Nanobody variants against aspartate 1-decarboxylase

This site on aspartate 1-decarboxylase mixes nonpolar side chains, acids, lysines and exposed backbone across helices, strands and loops. A binder has to cover the greasy parts while compensating the polar groups for the water it displaces.

Target sequence: MQCTMLKAKLHQARVTHAELEYEGSCAIDGDLMDMAGILEYEQIQIYNIDNGERFETYAIRGEAGSKIISVNGAAAHKAQPGDRVIICAYANYTSAELINFKPSLIYMAEGNEVKGTSNAIPVQVA

Starting nanobody: DVQLVESGGGLVQAGGSLRLSCAASGFTFSKTMMYWGRQAPGKGREWVSGIGYGGTFKAYASSVKGRFTISRDNAKNTLYLQMNNLKPEDTALYYCAKRSASKLNRWYWGQGTQVTVSS

Here is the predicted structure of the unmutated complex.
């Protein structure tokens, strides 16, 4: 029995580029991908906080240290530079793997600096 | 076998400095992103800092940014944390860490080195 689970999240990253003429993808600073555990060509889901759009694409490695988040191709209609996005990668897990499963959660600050990381989302208070 | 051995902890007055070291073996250190974490009494583990394998990418928890500096020496397979302007709330067991490449997000931790900051 398998479940699809949140493997990794870049929380509230800022879109730096929207490139209609570039091949469809999302370029992400390679160091941010490594920190999150997102592989090149891995499917990702992108949730745009500022306009409500949700879409899927695949990650490609941007220059390490550049802080780039570039939404390319048709996805550029769904985001613009300055938008806050949540970038998620999901994976399938067996029941045995879930015993020790923890997500990789990366919390972003201005300039796409990292301000924190966690393995659990805080309990929501009503 | 992955081994991470921390050293350099101790008792220090508030405002003081310490430099922590982590000797790494059992994996290709120069191709591995490395981290410092800490655990204060009665609290869960908290991420402190991370560094890319080339040493240019560095990230810090907001509570330590500007006071702590992470560095690495790939020739010596050693990770460092320079801690300046220490505060009592920095008191914790400090450990270096790496994450496995697997989708399971498993962490390998050292045994840690105690840092105690007196007021």

None of these binders has been made or assayed; structures and binding effects alike are computed. Numbering is sequential along each chain, not by an antibody scheme. Each step is compared with the current lead, initially the starting nanobody.

Step 1. Q: Do Y35W, F57N and A59R together disrupt the binder's association with the target? A: Yes, predicted association is severely disrupted. In the current lead, Y35 rests on target M35, F57 covers target D31, L32 and M35, and A59 meets target V114. The variant cannot be placed reliably. Polar or bulkier groups may suit this largely nonpolar patch poorly, but no single replacement can be blamed.

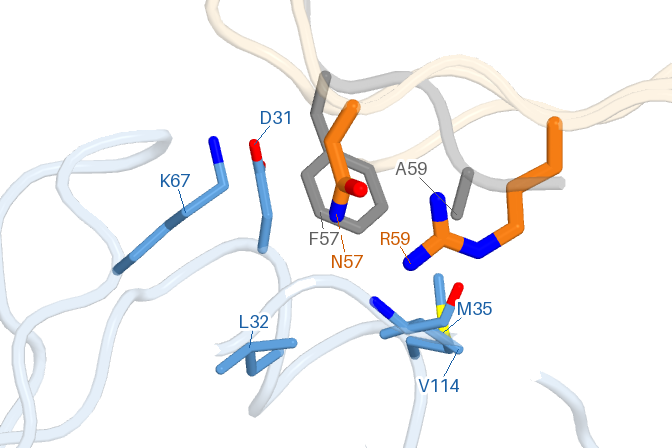
F57N and A59R near target D31, L32, M35 and V114, with old side chains gray, new ones orange and target residues blue. The close-ups each come from a single predicted structure, whose polar contacts are dashed; only those that persist from model to model count as bonds in the text.

Step 2. Q: Is L104K a gain-of-affinity replacement? A: No, it greatly reduces predicted affinity. L104, in the binder's CDR3 loop, lies against target Y93 and E97. Lysine could in principle pair with that glutamate, but no dependable bound structure emerges, so the contacts leave the loss unexplained.

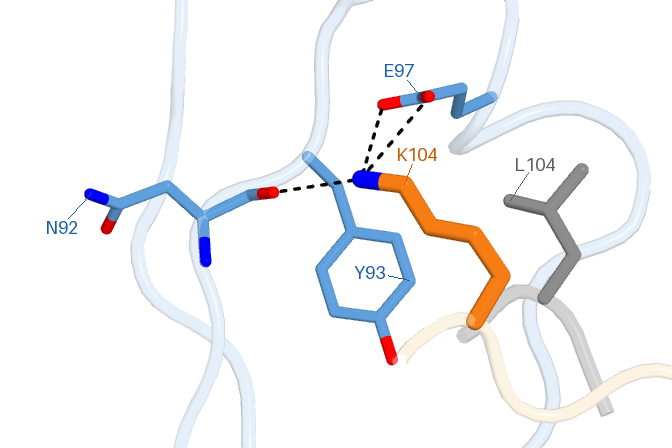
L104K beside target N92, Y93 and E97.

Step 3. Q: Can you tell me whether M33G improves or worsens binding? A: It worsens predicted binding sharply. M33 in CDR1 sits against target helix residues D31, D34 and M35, while the variant's placement is uncertain. Glycine has no side chain, so it probably leaves that surface uncovered.

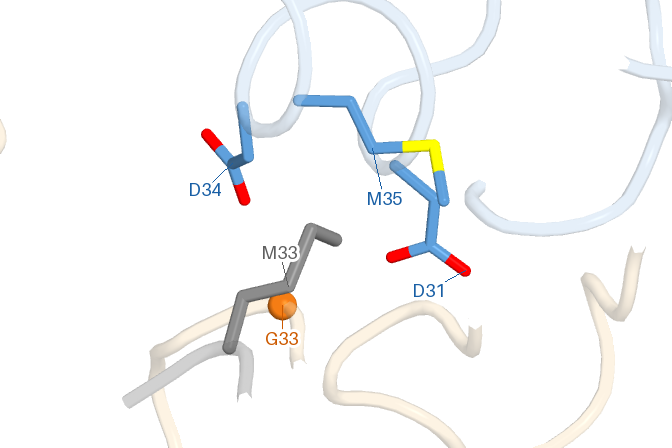
M33G beside target D31, D34 and M35.

Step 4. Q: Does N105G disrupt association with the target? A: Yes, modelled association is far weaker. N105 in CDR3 hydrogen-bonds to the backbone of target K7 and K102. The variant has no trustworthy binding geometry; losing the amide and loosening the loop could both contribute.

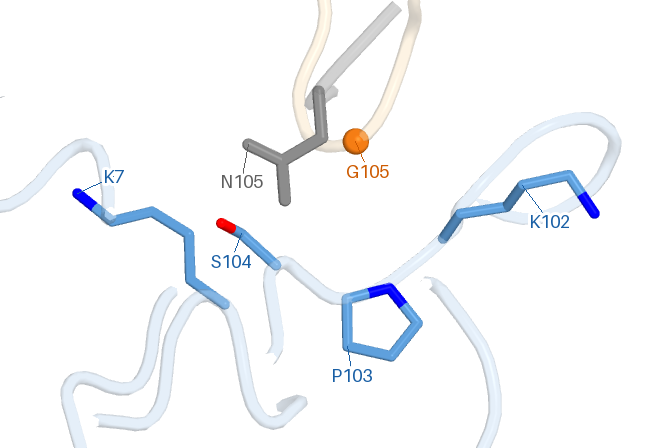
N105G, laid onto the earlier design's pose, near target K7, K102 and S104.

Step 5. Q: Is R99I a gain-of-affinity replacement? A: No, it reduces computed affinity. R99 in CDR3 donates hydrogen bonds to the backbone of target D34 and M35. An isoleucine side chain cannot do this, which may account for the loss in this setting, although the variant's own contacts are uncertain.

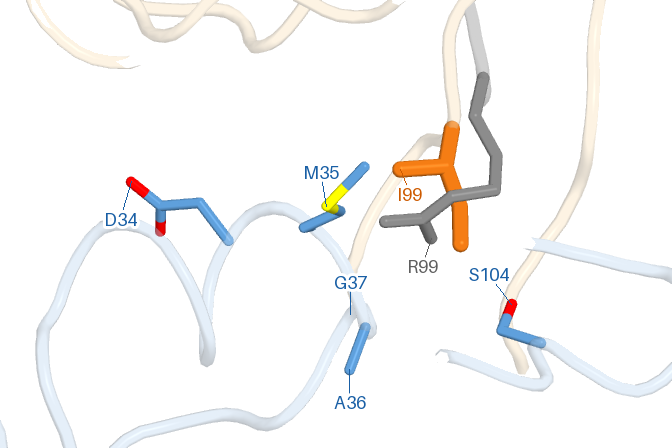
R99I near target D34, M35, A36 and G37.

Step 6. Q: Does M33F improve or worsen binding? A: It improves predicted binding and is carried into the current lead. F33 meets the same target residues as methionine, D31, D34 and M35, and its rigid ring plausibly covers them better. Elsewhere, binder L104 gains a backbone hydrogen bond with target K102, and binder N105 settles against that residue, while framework W47 loses contact with target M35 and V114.

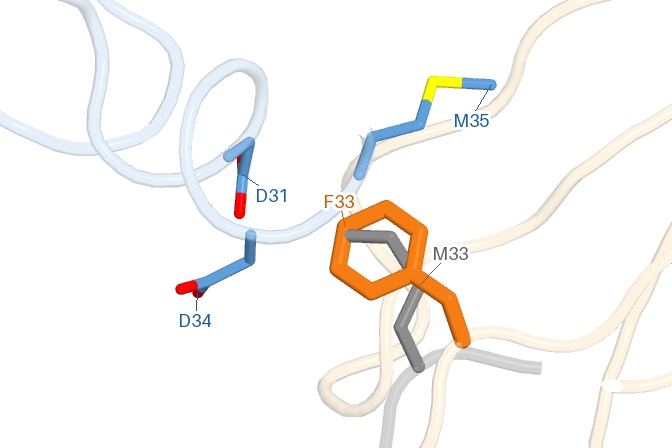
M33F beside target D31, D34 and M35.

Step 7. Q: Do K103R, L104I and N105L disrupt association? A: Yes, predicted association suffers badly. In the current lead, K103 forms a salt bridge with target E97 and hydrogen bonds with target N92 and Y93. Binder L104 leans on target Y93 and E97, and binder N105 bonds to the target backbone. The variant cannot be positioned with confidence. Leucine lacks asparagine's polar group, but the reshaping of its neighbours may matter too.

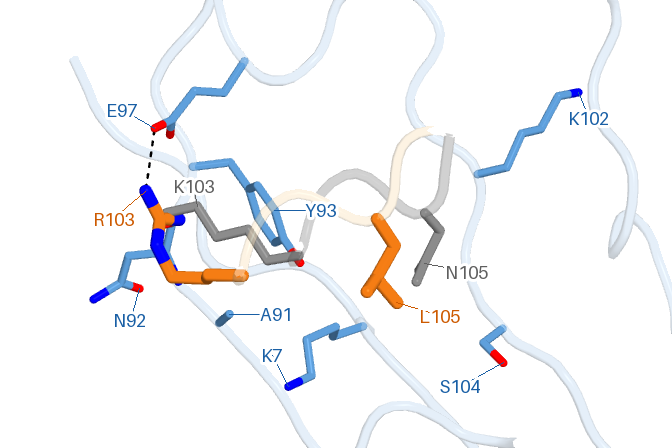
K103R and N105L near target K7, N92, Y93, E97 and K102.

Step 8. Q: With F33 present, is L104K a gain-of-affinity replacement? A: No, expected affinity again falls steeply. Here L104 touches target Y93 and E97 and shares a backbone hydrogen bond with target K102. The lysine's position is unresolved. Perhaps this version of the loop, with K103 already paired to target E97, accommodates another positive charge poorly.

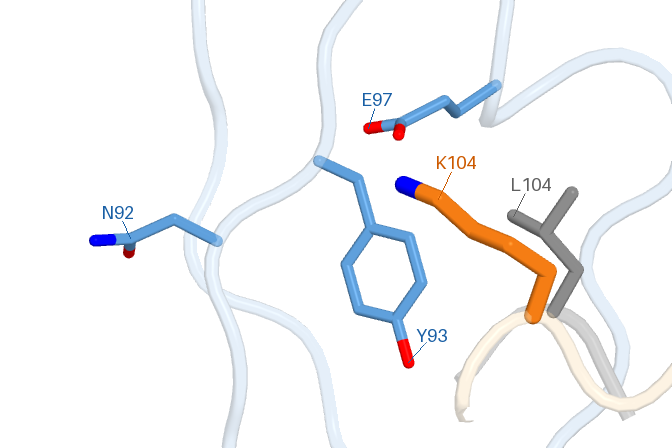
L104K, laid onto the earlier design's pose, beside target N92, Y93 and E97.

Step 9. Q: Can you tell me whether F57R, A59L and R99Y improve or worsen binding? A: They worsen modelled binding greatly. They remove the CDR2 ring lying on target L32 and M35, enlarge the residue facing target V114, and replace the arginine bonded to the target backbone. No reliable complex is predicted, and the effects cannot be separated.

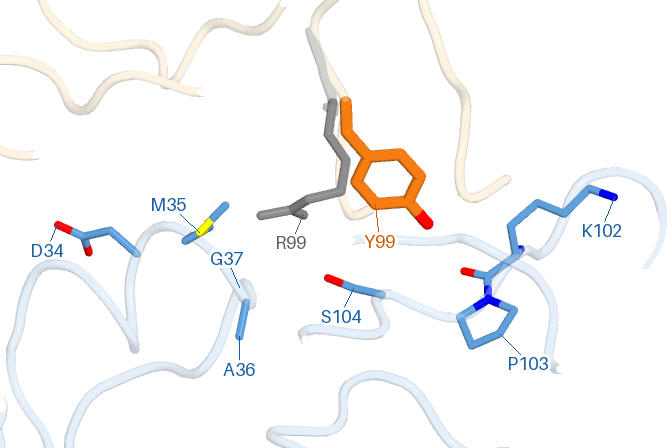
R99Y, laid onto the earlier design's pose, near target D34, M35, G37 and S104.

Step 10. Q: Does Y53S disrupt association? A: No, predicted association is promoted, and S53 joins the current lead. Y53 in CDR2 lies against target D34 and hydrogen-bonds to it, whereas serine only grazes target D31. Binder Y35 gains a hydrogen bond to the backbone of target M35, and binder K103 reaches target A91. However, binder F57 leaves target M35, and the contacts gained with target K102 in step 6 disappear. A smaller residue may let the binder reseat, though these exchanges do not clearly explain the gain.

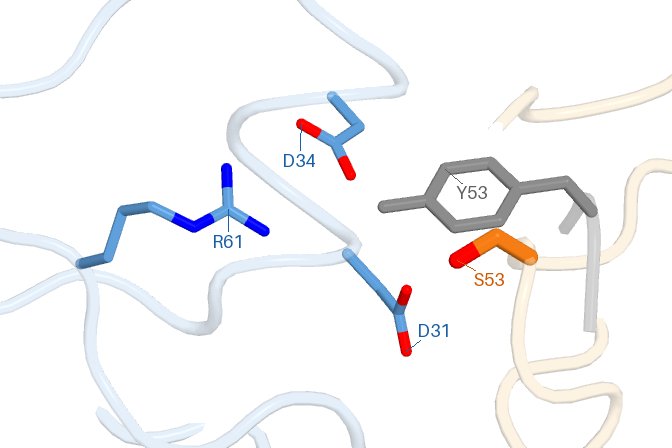
Y53S near target D31, D34 and R61.

Step 11. Q: Are R99I, S100D and L104K a gain-of-affinity combination? A: Yes, predicted affinity improves, and all three enter the current lead. I99 gives up arginine's hydrogen bonds and merely brushes the target, and position 100 makes no lasting contact before or after. Where leucine rested on target Y93 and E97, K104 lies against target A91 and Y93, hydrogen-bonds to the N92 backbone, bonds through its own backbone to Y93, and forms a salt bridge with E97. This closely resembles the earlier role of binder K103, which now loses contact with target K7 and A91. Binder A101 also reaches target G37 and L39, and binder F57 regains target M35. The loop seems to shift by a residue, which could explain why replacements that hurt singly in earlier leads work here, but none can be credited alone.

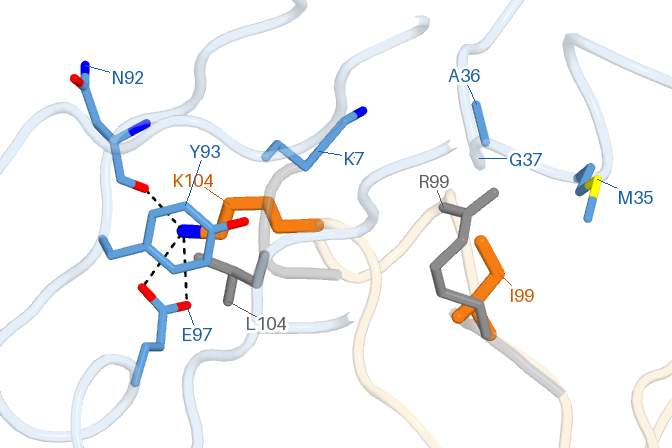
L104K and R99I, with the old binder laid onto the new pose, near target M35, G37, N92, Y93 and E97.

Step 12. Q: Does F57E improve or worsen binding? A: It makes computed binding far worse. F57 covers target D31, L32, M35 and K67. Glutamate touches target D31 and G65 instead, bringing its negative charge close to the aspartate's. Repulsion and lost nonpolar contact are the likely causes. Binder A59 also parts from target V114, and binder N105 loses its hydrogen bond to target S104.

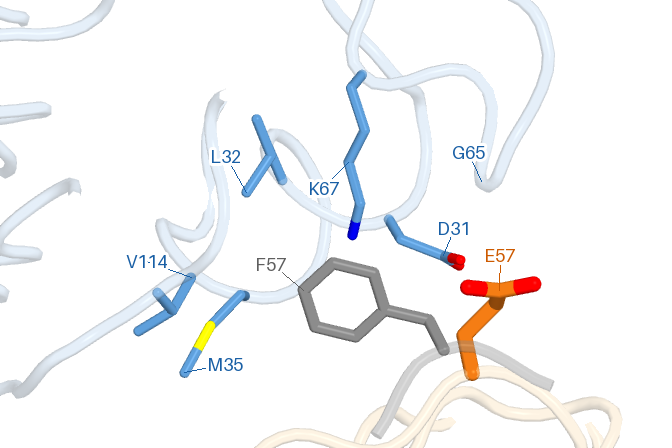
F57E near target D31, L32, M35, G65 and K67.

Step 13. Q: Does S53A disrupt association? A: No, predicted association is essentially unaffected, and the current lead keeps serine. S53 skims target D31 and D34, and alanine skims only D31, suggesting that the hydroxyl contributes little.

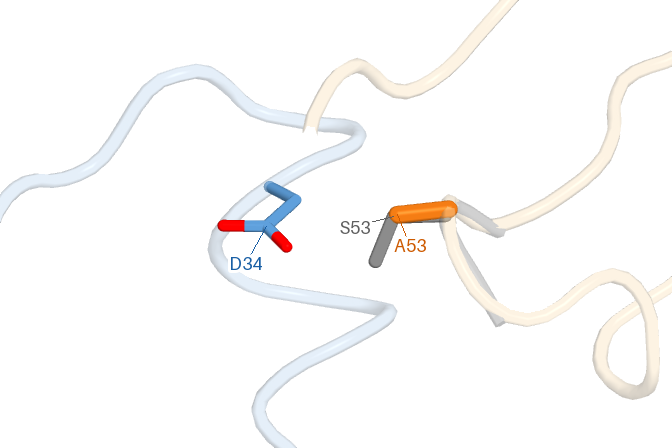
S53A near target D34.

Step 14. Q: Do I99V, K104H and W107Q bring a gain in affinity? A: No, they reduce expected affinity. H104 keeps lysine's contacts with target A91, N92 and Y93 but lacks the salt bridge to target E97, consistent with histidine being mostly uncharged. V99, like isoleucine, makes only glancing contact, and Q107 hydrogen-bonds to target N119 where tryptophan lay against it. The missing salt bridge is a plausible cause, though it is not isolated.

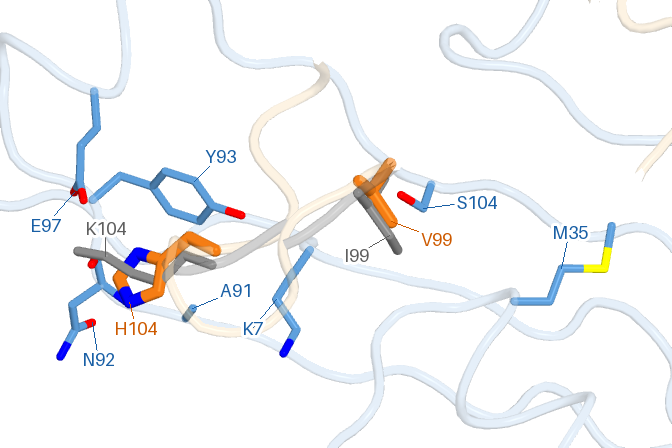
K104H and I99V near target A91, N92, Y93, E97 and S104.

Step 15. Q: Can you tell me whether N105E improves or worsens binding? A: It worsens predicted binding. In the current lead, N105 nestles against target K7 and G37 and hydrogen-bonds to target S104 and the A36 backbone. Glutamate bonds to target N100 instead. Binder R106 moves near the like-charged target K7, and binder K104 gains packing against target E97 but loses its A91 contact and backbone bond to Y93. The longer, charged side chain apparently displaces the loop.

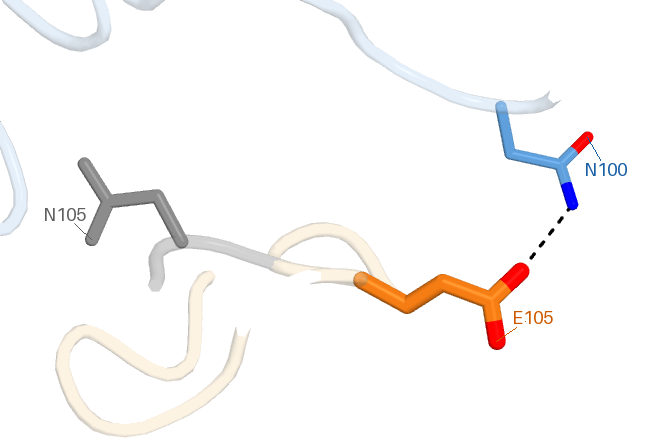
N105E, with the old binder laid onto the new pose, beside target N100.

The best design overall is that of step 11, carrying M33F, Y53S, R99I, S100D and L104K. It is predicted to bind far better than the start, with a confidently modelled interface.

Final sequence: DVQLVESGGGLVQAGGSLRLSCAASGFTFSKTFMYWGRQAPGKGREWVSGIGSGGTFKAYASSVKGRFTISRDNAKNTLYLQMNNLKPEDTALYYCAKIDASKKNRWYWGQGTQVTVSS

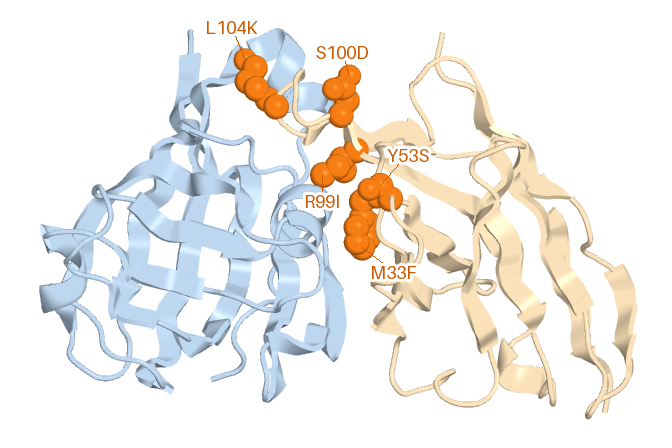
The whole final complex, with the target pale blue, the binder pale orange and side chains that differ from the start as orange spheres.

The predictions favor aromatic cover for the target helix around M35, supplied by binder F33, Y35 and F57, with binder W47 and A59 extending onto the strand at target V114. At binder position 53, a small residue is preferred to tyrosine.

In CDR3, they favor a lysine placed to follow target A91 to Y93 and pair with E97. Binder K104 fills that role in the design that also carries S53, I99 and D100. Binder position 105 is best served by asparagine's short, neutral amide, while A101 and W107 add nonpolar contact. The choices to avoid in the binder are glycine at 33 or 105, glutamate at 57 or 105, and lysine at 104 without the accompanying changes.